How can an antibody grip a surface where charged side chains lie among aromatic rings and exposed backbone? Burying the rings can be favorable, but any charge buried along with them needs a partner to replace the water it loses. That is the problem posed by this Rap1a immunity protein domain-containing protein from Alphaproteobacteria, at a site made of helices and loops.

Target sequence: MRSVLIAAIATAGITGAAQADNYKAMDLMSPCQEADNSARWGEAAETECEQYINGFVAALKATGNAGAGSMICPPEQNTPDEVRWAFMRWVHQDFSPRREMHASEALMETMKEAFPCN

Starting antibody Fv: VH: EVQLVESGGGLVKPGGSLKLSCTASGFTFSNYYMSWVRQTPEKRLEWVAFIISNGNKKYYPDTVKGRFTISRDNAENTLYLQMSSLKSEDTAIYYCARDKHYHFEYWGLGTTLTVSS VL: DIQMTQSPSSLSASLGGRVTITCKASQDIFKFVAWYQHKPGKGPRLLIHYSSKLKPGIPSRFSGSGSGRDYSFSISNLEPEDVATYYCLQLLLGYSFGAGTKLELK

Modelled complex:
Amino acid sequence: MRSVLIAAIATAGITGAAQADNYKAMDLMSPCQEADNSARWGEAAETECEQYINGFVAALKATGNAGAGSMICPPEQNTPDEVRWAFMRWVHQDFSPRREMHASEALMETMKEAFPCN
Amino acid sequence: EVQLVESGGGLVKPGGSLKLSCTASGFTFSNYYMSWVRQTPEKRLEWVAFIISNGNKKYYPDTVKGRFTISRDNAENTLYLQMSSLKSEDTAIYYCARDKHYHFEYWGLGTTLTVSS
Amino acid sequence: DIQMTQSPSSLSASLGGRVTITCKASQDIFKFVAWYQHKPGKGPRLLIHYSSKLKPGIPSRFSGSGSGRDYSFSISNLEPEDVATYYCLQLLLGYSFGAGTKLELK
Repeated sequence: MRSVLIAAIATAGITGAAQADNYKAMDLMSPCQEADNSARWGEAAETECEQYINGFVAALKATGNAGAGSMICPPEQNTPDEVRWAFMRWVHQDFSPRREMHASEALMETMKEAFPCN
Repeated sequence: EVQLVESGGGLVKPGGSLKLSCTASGFTFSNYYMSWVRQTPEKRLEWVAFIISNGNKKYYPDTVKGRFTISRDNAENTLYLQMSSLKSEDTAIYYCARDKHYHFEYWGLGTTLTVSS
Repeated sequence: DIQMTQSPSSLSASLGGRVTITCKASQDIFKFVAWYQHKPGKGPRLLIHYSSKLKPGIPSRFSGSGSGRDYSFSISNLEPEDVATYYCLQLLLGYSFGAGTKLELK
């Protein structure tokens, strides 16, 4: 199925896409930071964070951009959790500009830095 | 049970070289990042080297960059630290540590390097 | 480089009591701080990561808190096995340890 990219950018029209394209690293950061919270909103945050990350990784695999022979080798165990911690760390290392990146672009840079194949 | 066992420490004169080893067991070594951390005689902890799981990315603090080389042999479950141009300030207990998301999750018991005239 | 200023350098407290150790970072580290226990002859032991998250298997009498530049670590109901040196670690940019806090029982 389609590029499946991150749902946030799977929009078609430019005017209609403006809202979907506004899913920034800070917007993903919030649920990923709250994913371990035992309160009720922690379950929703965990779902949002993990589903976004899993969809991103699945799209990389489906397009041939992840795995042996590519640039990025996602972690084989506990994938969404490993990527979540790397993402939070990466964004905070240069917080002011990185929080404003599209979430998918921030995840791409995170994966290149934390999970390179070579 | 995770085990990390360091070896190869000893007494070396300034300017000398020494290679430390760390043998890992109880986990899939090739899946984990690894680090070397040392404890000085003043009881300070200092990170000295980091290597990712496949060995292709390595980091060092400025204090040892150019003198220390971290490496790994995933087939032998062994981590190494090649140290050269040793200084008295390198005297320490050297620990091998399993690194998860940059947390030093499990540590060995350490091996002692003494650099003395 | 991010510097971690840990205080106090030593503590003496009574069995069953409570102690608090602090670390101040030279810049915001966004909770990327861990706390370690170290006893002579052993490797350091991870207790807490991400400011407040207890490692599985560590007793709940150990706790951590803080944000920004200011972080705290506490032990309640002190037991004899808590005699050790405790270190904070920032892990946002490279790795920097605090100078350590030696805990003794009265």

All structures and binding effects here are computed estimates that only experiments could confirm. H: and L: mark the binder's heavy and light chains, and target residues have no prefix. Numbering is sequential along each chain. Each mutant is built on, and compared with, the best design so far.

## Mutant 1

Suppose H:N54G, H:Y102F and L:F30Y were introduced. What would happen to binding? Probably little change at all.

In CDR-H2, glycine gives up H:N54's hydrogen bonds to the backbone of P116 and C117, and H:N56 loses its bond to N118. H:F102 in CDR-H3 still rests against R89 and adds A86, while L:Y30 in CDR-L1 stays against H92 and F95. Both rings remain, which may explain the tolerance. The starting design stays.

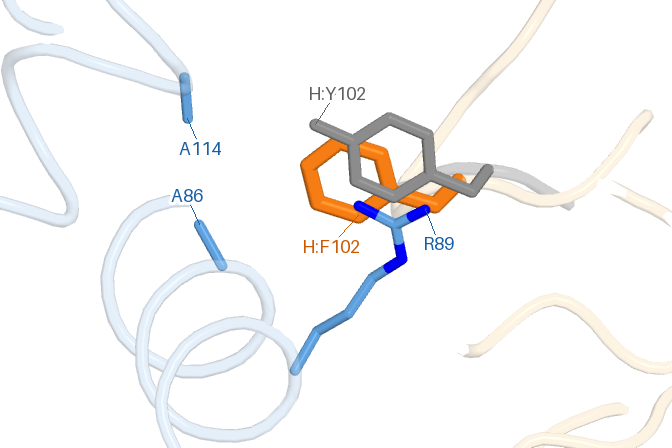
H:Y102F near A86, R89 and A114, with the old side chain gray, the new one orange and target residues blue. Only one of the repeated predictions is pictured each time, with dashes for its possible hydrogen bonds; the discussion ignores those that don't recur across predictions.

## Mutant 2

Is L:F32E a gain-of-affinity substitution? No, predicted affinity falls sharply.

L:F32 in CDR-L1 lies against M88, R89 and H92. Glutamate might seem a natural partner for R89, but the mutant has no reliably modelled binding position. The likely cost is trading a broad nonpolar face for a charge that is hard to bury.

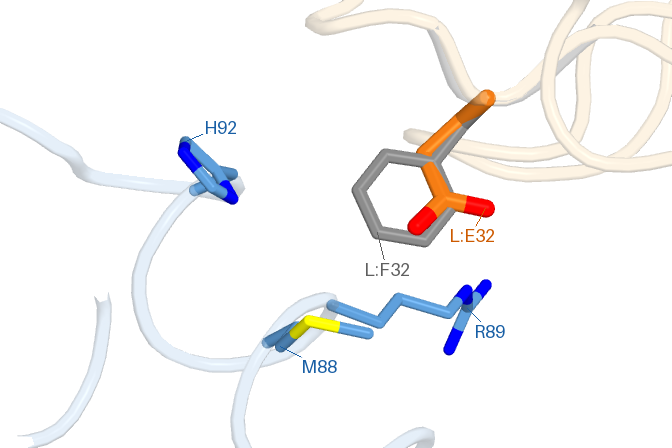
L:F32E laid onto the earlier design's pose, with M88, R89 and H92.

## Mutant 3

Is binding preserved, improved or reduced following H:N56S and H:H101S? It is predicted to be preserved.

H:S56 in CDR-H2 still touches N118, without asparagine's hydrogen bond. In CDR-H3, H:S101 loses histidine's packing against E82 but keeps the hydrogen bond to it and the contact with W85. A small hydroxyl apparently does much of the same work here. Neither mutation is kept.

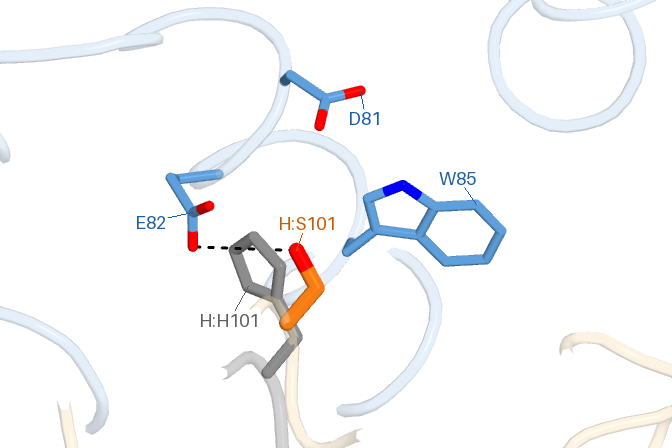
H:H101S beside D81, E82 and W85.

## Mutant 4

Would L:L93I compromise the binder's hold? Unlikely; the hold is predicted to tighten.

Leucine at this CDR-L3 position sits against Q93, whereas isoleucine only grazes it, so the contacts do not explain the gain. Branching nearer the backbone might favor a useful loop shape. L:L93I is carried forward.

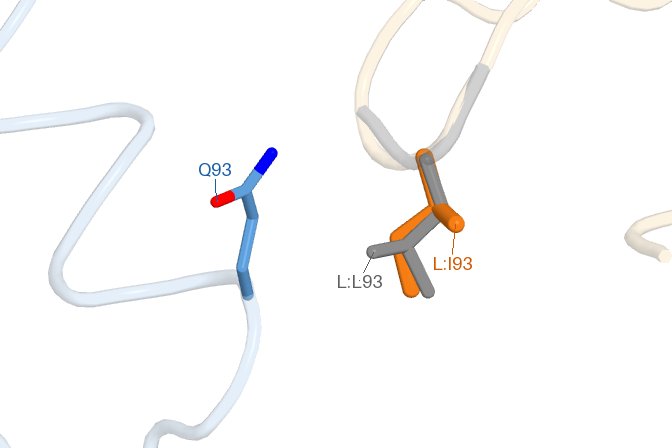
L:L93I next to Q93.

## Mutant 5

What happens when the binder carries H:Y59H and L:F32D? Binding probably deteriorates severely.

No dependable complex emerges. H:Y59 in CDR-H2 had hydrogen-bonded to E113, and L:F32 had covered M88, R89 and H92. The mutations are not separated, but aspartate repeats the chemistry of L:F32E, making an acid in place of the ring the leading suspect.

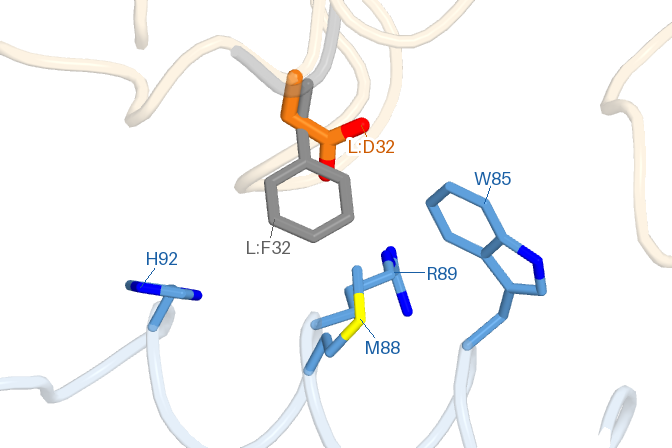
L:F32D placed on the earlier design's pose, near W85, M88, R89 and H92.

## Mutant 6

Suppose H:H101S, H:H103S and L:K53R were introduced. How would binding respond? It would probably weaken.

H:S101 still meets W85 but lacks the bonds histidine now makes to D81 and E82. Position H:103 in CDR-H3 has no lasting contact either way. In CDR-L2, L:R53 leaves W85 for a salt bridge with D36 and backbone bonds to Q33 and A35, but approaches the positive R84. H:K57 and H:Y59 also release E113. Repulsion and lost bonds may together outweigh the new ones.

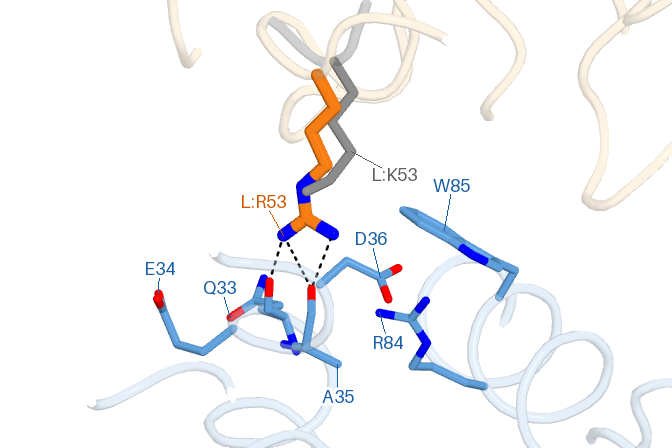
L:K53R among Q33, A35, D36, R84 and W85.

## Mutant 7

Do H:Y33N, H:H101R and L:F30L raise affinity? No, they are predicted to reduce it greatly.

The binder cannot be placed with confidence. H:Y33 in CDR-H1 had bonded to the A114 backbone, H:H101 had engaged D81, E82 and W85, and L:F30 had leaned on H92 and F95. Shorter reach, a bulky charge or a missing ring could each be responsible.

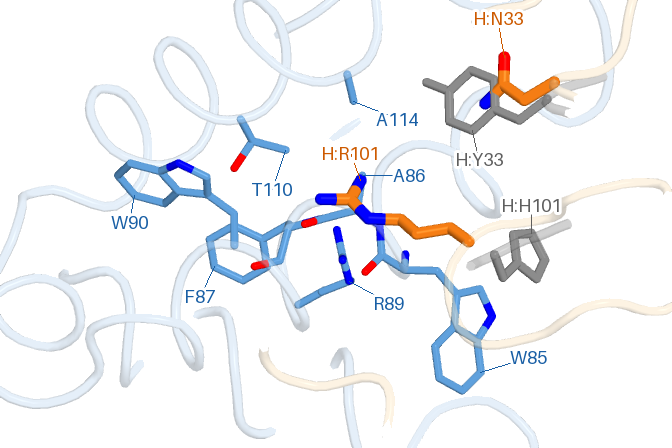
H:H101R and H:Y33N overlaid on the earlier design's pose, near W85, A86, R89 and A114.

## Mutant 8

Is binding preserved, improved or reduced following H:Y59N? Preserved, according to the prediction.

The shorter asparagine loses tyrosine's hydrogen bond to E113. H:H101 shifts from D81 and W85 toward F115, and H:N54 releases the P116 backbone. The H:Y59 bond therefore looks dispensable, perhaps because water can replace it. The best design so far is unchanged.

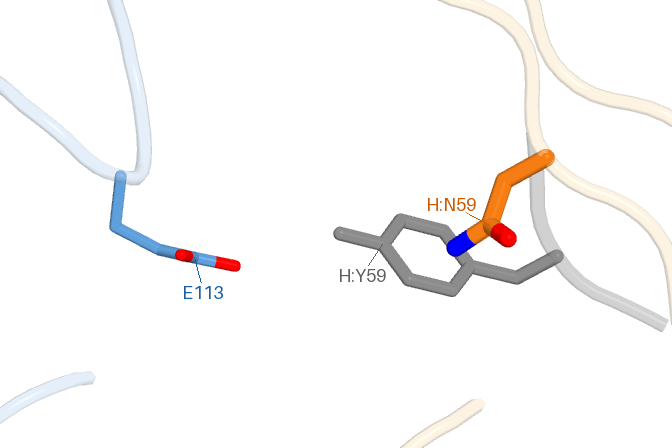
H:Y59N with E113.

## Mutant 9

Would H:S53R and H:N56S loosen the binder's hold? Unlikely; the modelled hold tightens.

H:S53 in CDR-H2 had no stable partner, whereas arginine reaches E82 for a salt bridge and lies against F115. H:S56 gives up a bond to the C117 backbone and only brushes P116, C117 and N118. Arginine plausibly drives the gain, since its long stem and charged tip suit an aromatic beside an acid, but it is not tested alone. Both mutations are carried forward.

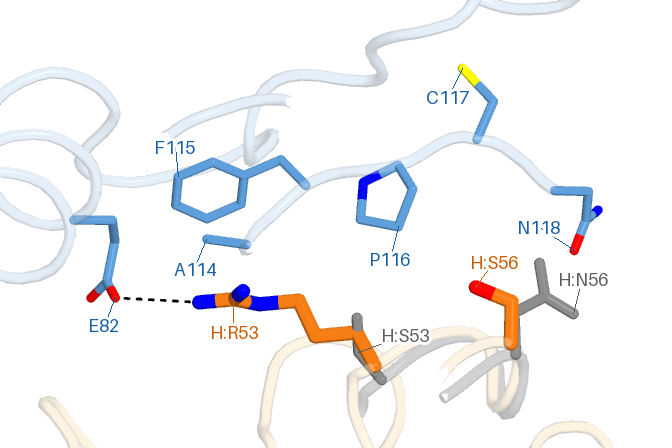
H:N56S and H:S53R with E82, F115, P116, C117 and N118.

## Mutant 10

What happens when the binder carries H:Y33N and L:F30L? Predicted binding deteriorates drastically.

Again there is no trustworthy binding position, this time with H:H101 intact, so the pair is damaging without H:H101R. Asparagine may be too short to reach the A114 backbone, and leucine lacks a flat face for H92 and F95. Which loss matters more remains unresolved.

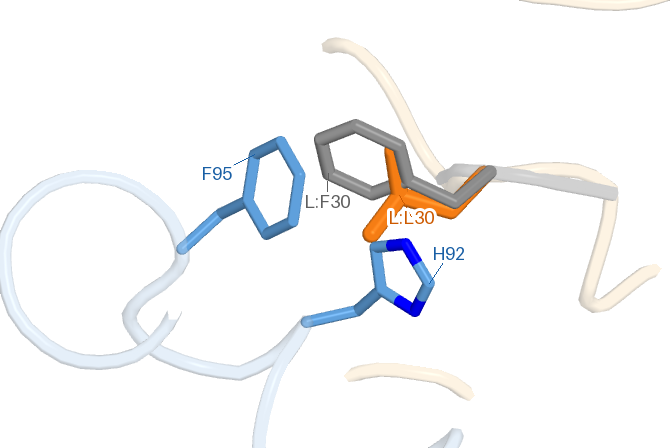
L:F30L superimposed on the earlier design's pose, beside H92 and F95.

## Mutant 11

Suppose H:K100P and L:K53G were introduced. What would binding do? It would probably weaken a great deal.

H:K100 in CDR-H3 had only skimmed E82, and L:K53 had rested on W85. Neither replacement holds a target contact, although H:H101 now presses against E82 and framework residue L:H49 against W85. The lost contacts seem modest for such a drop. Proline's rigidity or glycine's flexibility may disturb the loops.

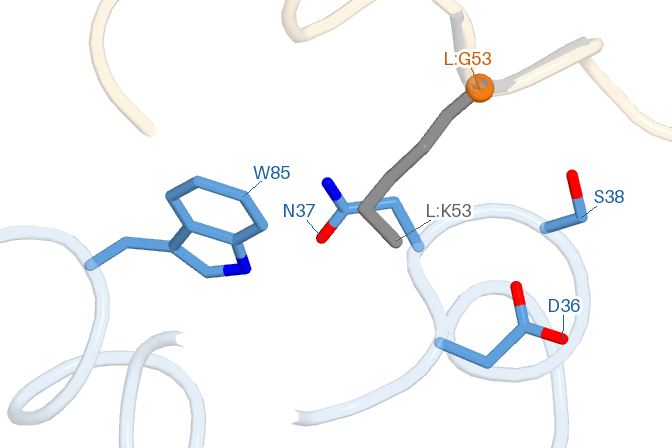
L:K53G near D36, N37, S38 and W85.

## Mutant 12

Is the combination of H:Y59N, H:Y102W and L:L91R a gain in affinity? No, computed affinity drops steeply.

H:N59 again loses E113, a change tolerated earlier. H:W102 moves from A86 and R89 to W85. In CDR-L3, L:R91 keeps its backbone bond to R89 but brings a like charge close. H:R53 loses its E82 salt bridge and H:I52 leaves P116, despite new links such as H:K100 to E82. Repulsion, the larger ring or both may be displacing the binder.

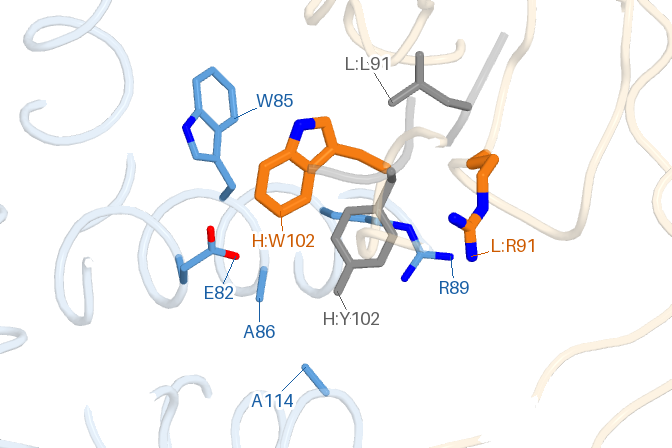
H:Y102W and L:L91R around E82, W85, A86 and R89.

## Mutant 13

Is binding preserved, improved or reduced following H:H103S, L:F32W and L:L91S? It is predicted to improve.

L:W32 keeps M88, R89 and H92, extends to W85, and hydrogen-bonds to H92. L:S91 retains the backbone bond to R89, while H:S103 remains out of steady contact. L:H49 gains contact with W85, and L:K53 with D36. Tryptophan's broader face and ring NH offer a likely explanation, perhaps with serine making room, though no mutation is isolated. All three are carried forward.

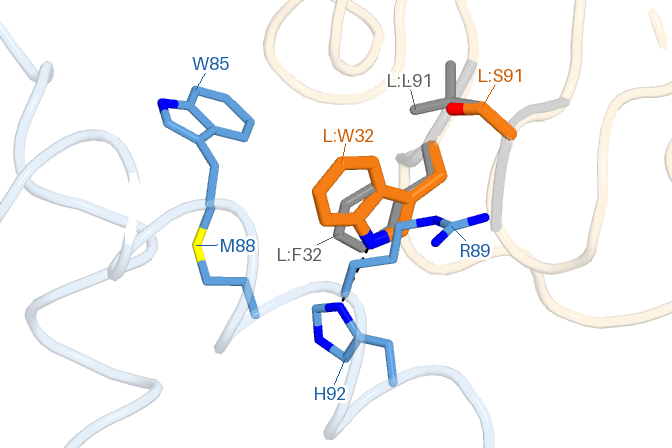
L:F32W and L:L91S with W85, M88, R89 and H92.

## Mutant 14

Would H:N54W compromise the hold? Unlikely; the predicted hold stays about the same.

Tryptophan keeps asparagine's contact with N118 but loses the bond to the P116 backbone, while H:K57 settles against E113. With glycine also tolerated in an earlier combination, this position appears undemanding. The mutation is not kept.

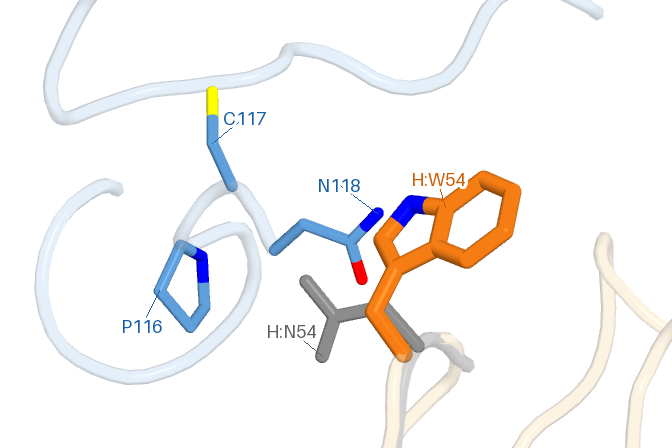
H:N54W beside P116, C117 and N118.

## Mutant 15

What happens when the binder carries H:K57M and L:I93K? Binding probably stays level.

In CDR-H2, methionine forfeits lysine's salt bridge with E113 and keeps only a light touch on P116. H:Y59 also releases E113, and L:K53 eases off D36. L:K93 meets Q93 more fully than isoleucine does and bonds to its backbone. The changes may offset each other, or each may matter little. Neither mutation is kept.

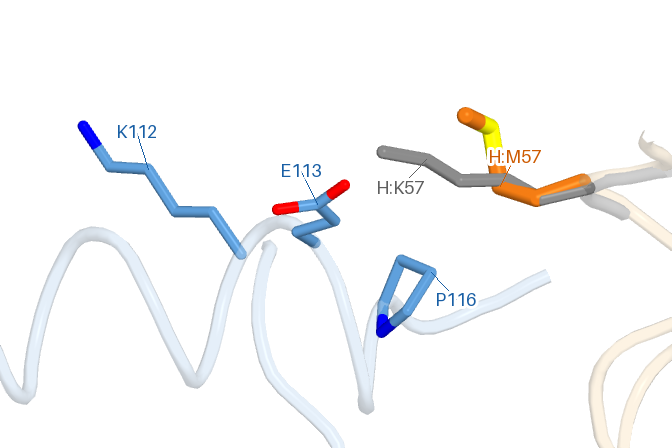
H:K57M near K112, E113 and P116.

## What this target wants

The best design overall is mutant 13, carrying H:S53R, H:N56S, H:H103S, L:F32W, L:L91S and L:L93I. It is predicted to bind far better than the start, with a confidently modelled interface.

Final sequence: VH: EVQLVESGGGLVKPGGSLKLSCTASGFTFSNYYMSWVRQTPEKRLEWVAFIIRNGSKKYYPDTVKGRFTISRDNAENTLYLQMSSLKSEDTAIYYCARDKHYSFEYWGLGTTLTVSS VL: DIQMTQSPSSLSASLGGRVTITCKASQDIFKWVAWYQHKPGKGPRLLIHYSSKLKPGIPSRFSGSGSGRDYSFSISNLEPEDVATYYCLQSLIGYSFGAGTKLELK

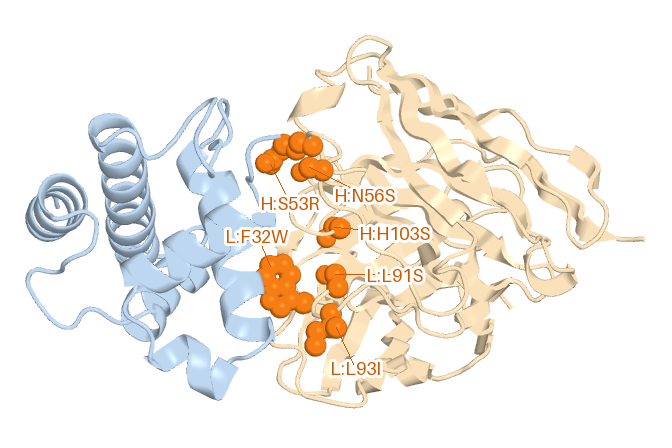
The final complex, with the target pale blue, the binder pale orange and side chains that differ from the start as orange spheres.

The predictions favor aromatic cover over the helical patch of W85, M88, R89 and H92. L:32 suits a large ring, with tryptophan in the best design, flanked by phenylalanine or tyrosine at L:30 and H:102. L:Y50 and L:K53 add contact with W85. The backbones of L:91 and L:92 bond to R89, and serine suffices at L:91. Isoleucine is favored over leucine at L:93.

On the heavy-chain side, the predictions favor arginine at H:53 for E82 and F115, a hydrogen-bonding residue such as histidine at H:101 for D81 and E82, and tyrosine at H:33 to reach the A114 backbone. H:54, H:56, H:57 and H:59, facing E113 and the target's tail, appear more forgiving.

Above all, the predictions disfavor an acid at L:32. Evidence from combined mutations also argues against shrinking H:Y33 and L:F30 together, pairing proline at H:100 with glycine at L:53, enlarging H:102 to tryptophan, and placing arginine where it crowds R84 or R89.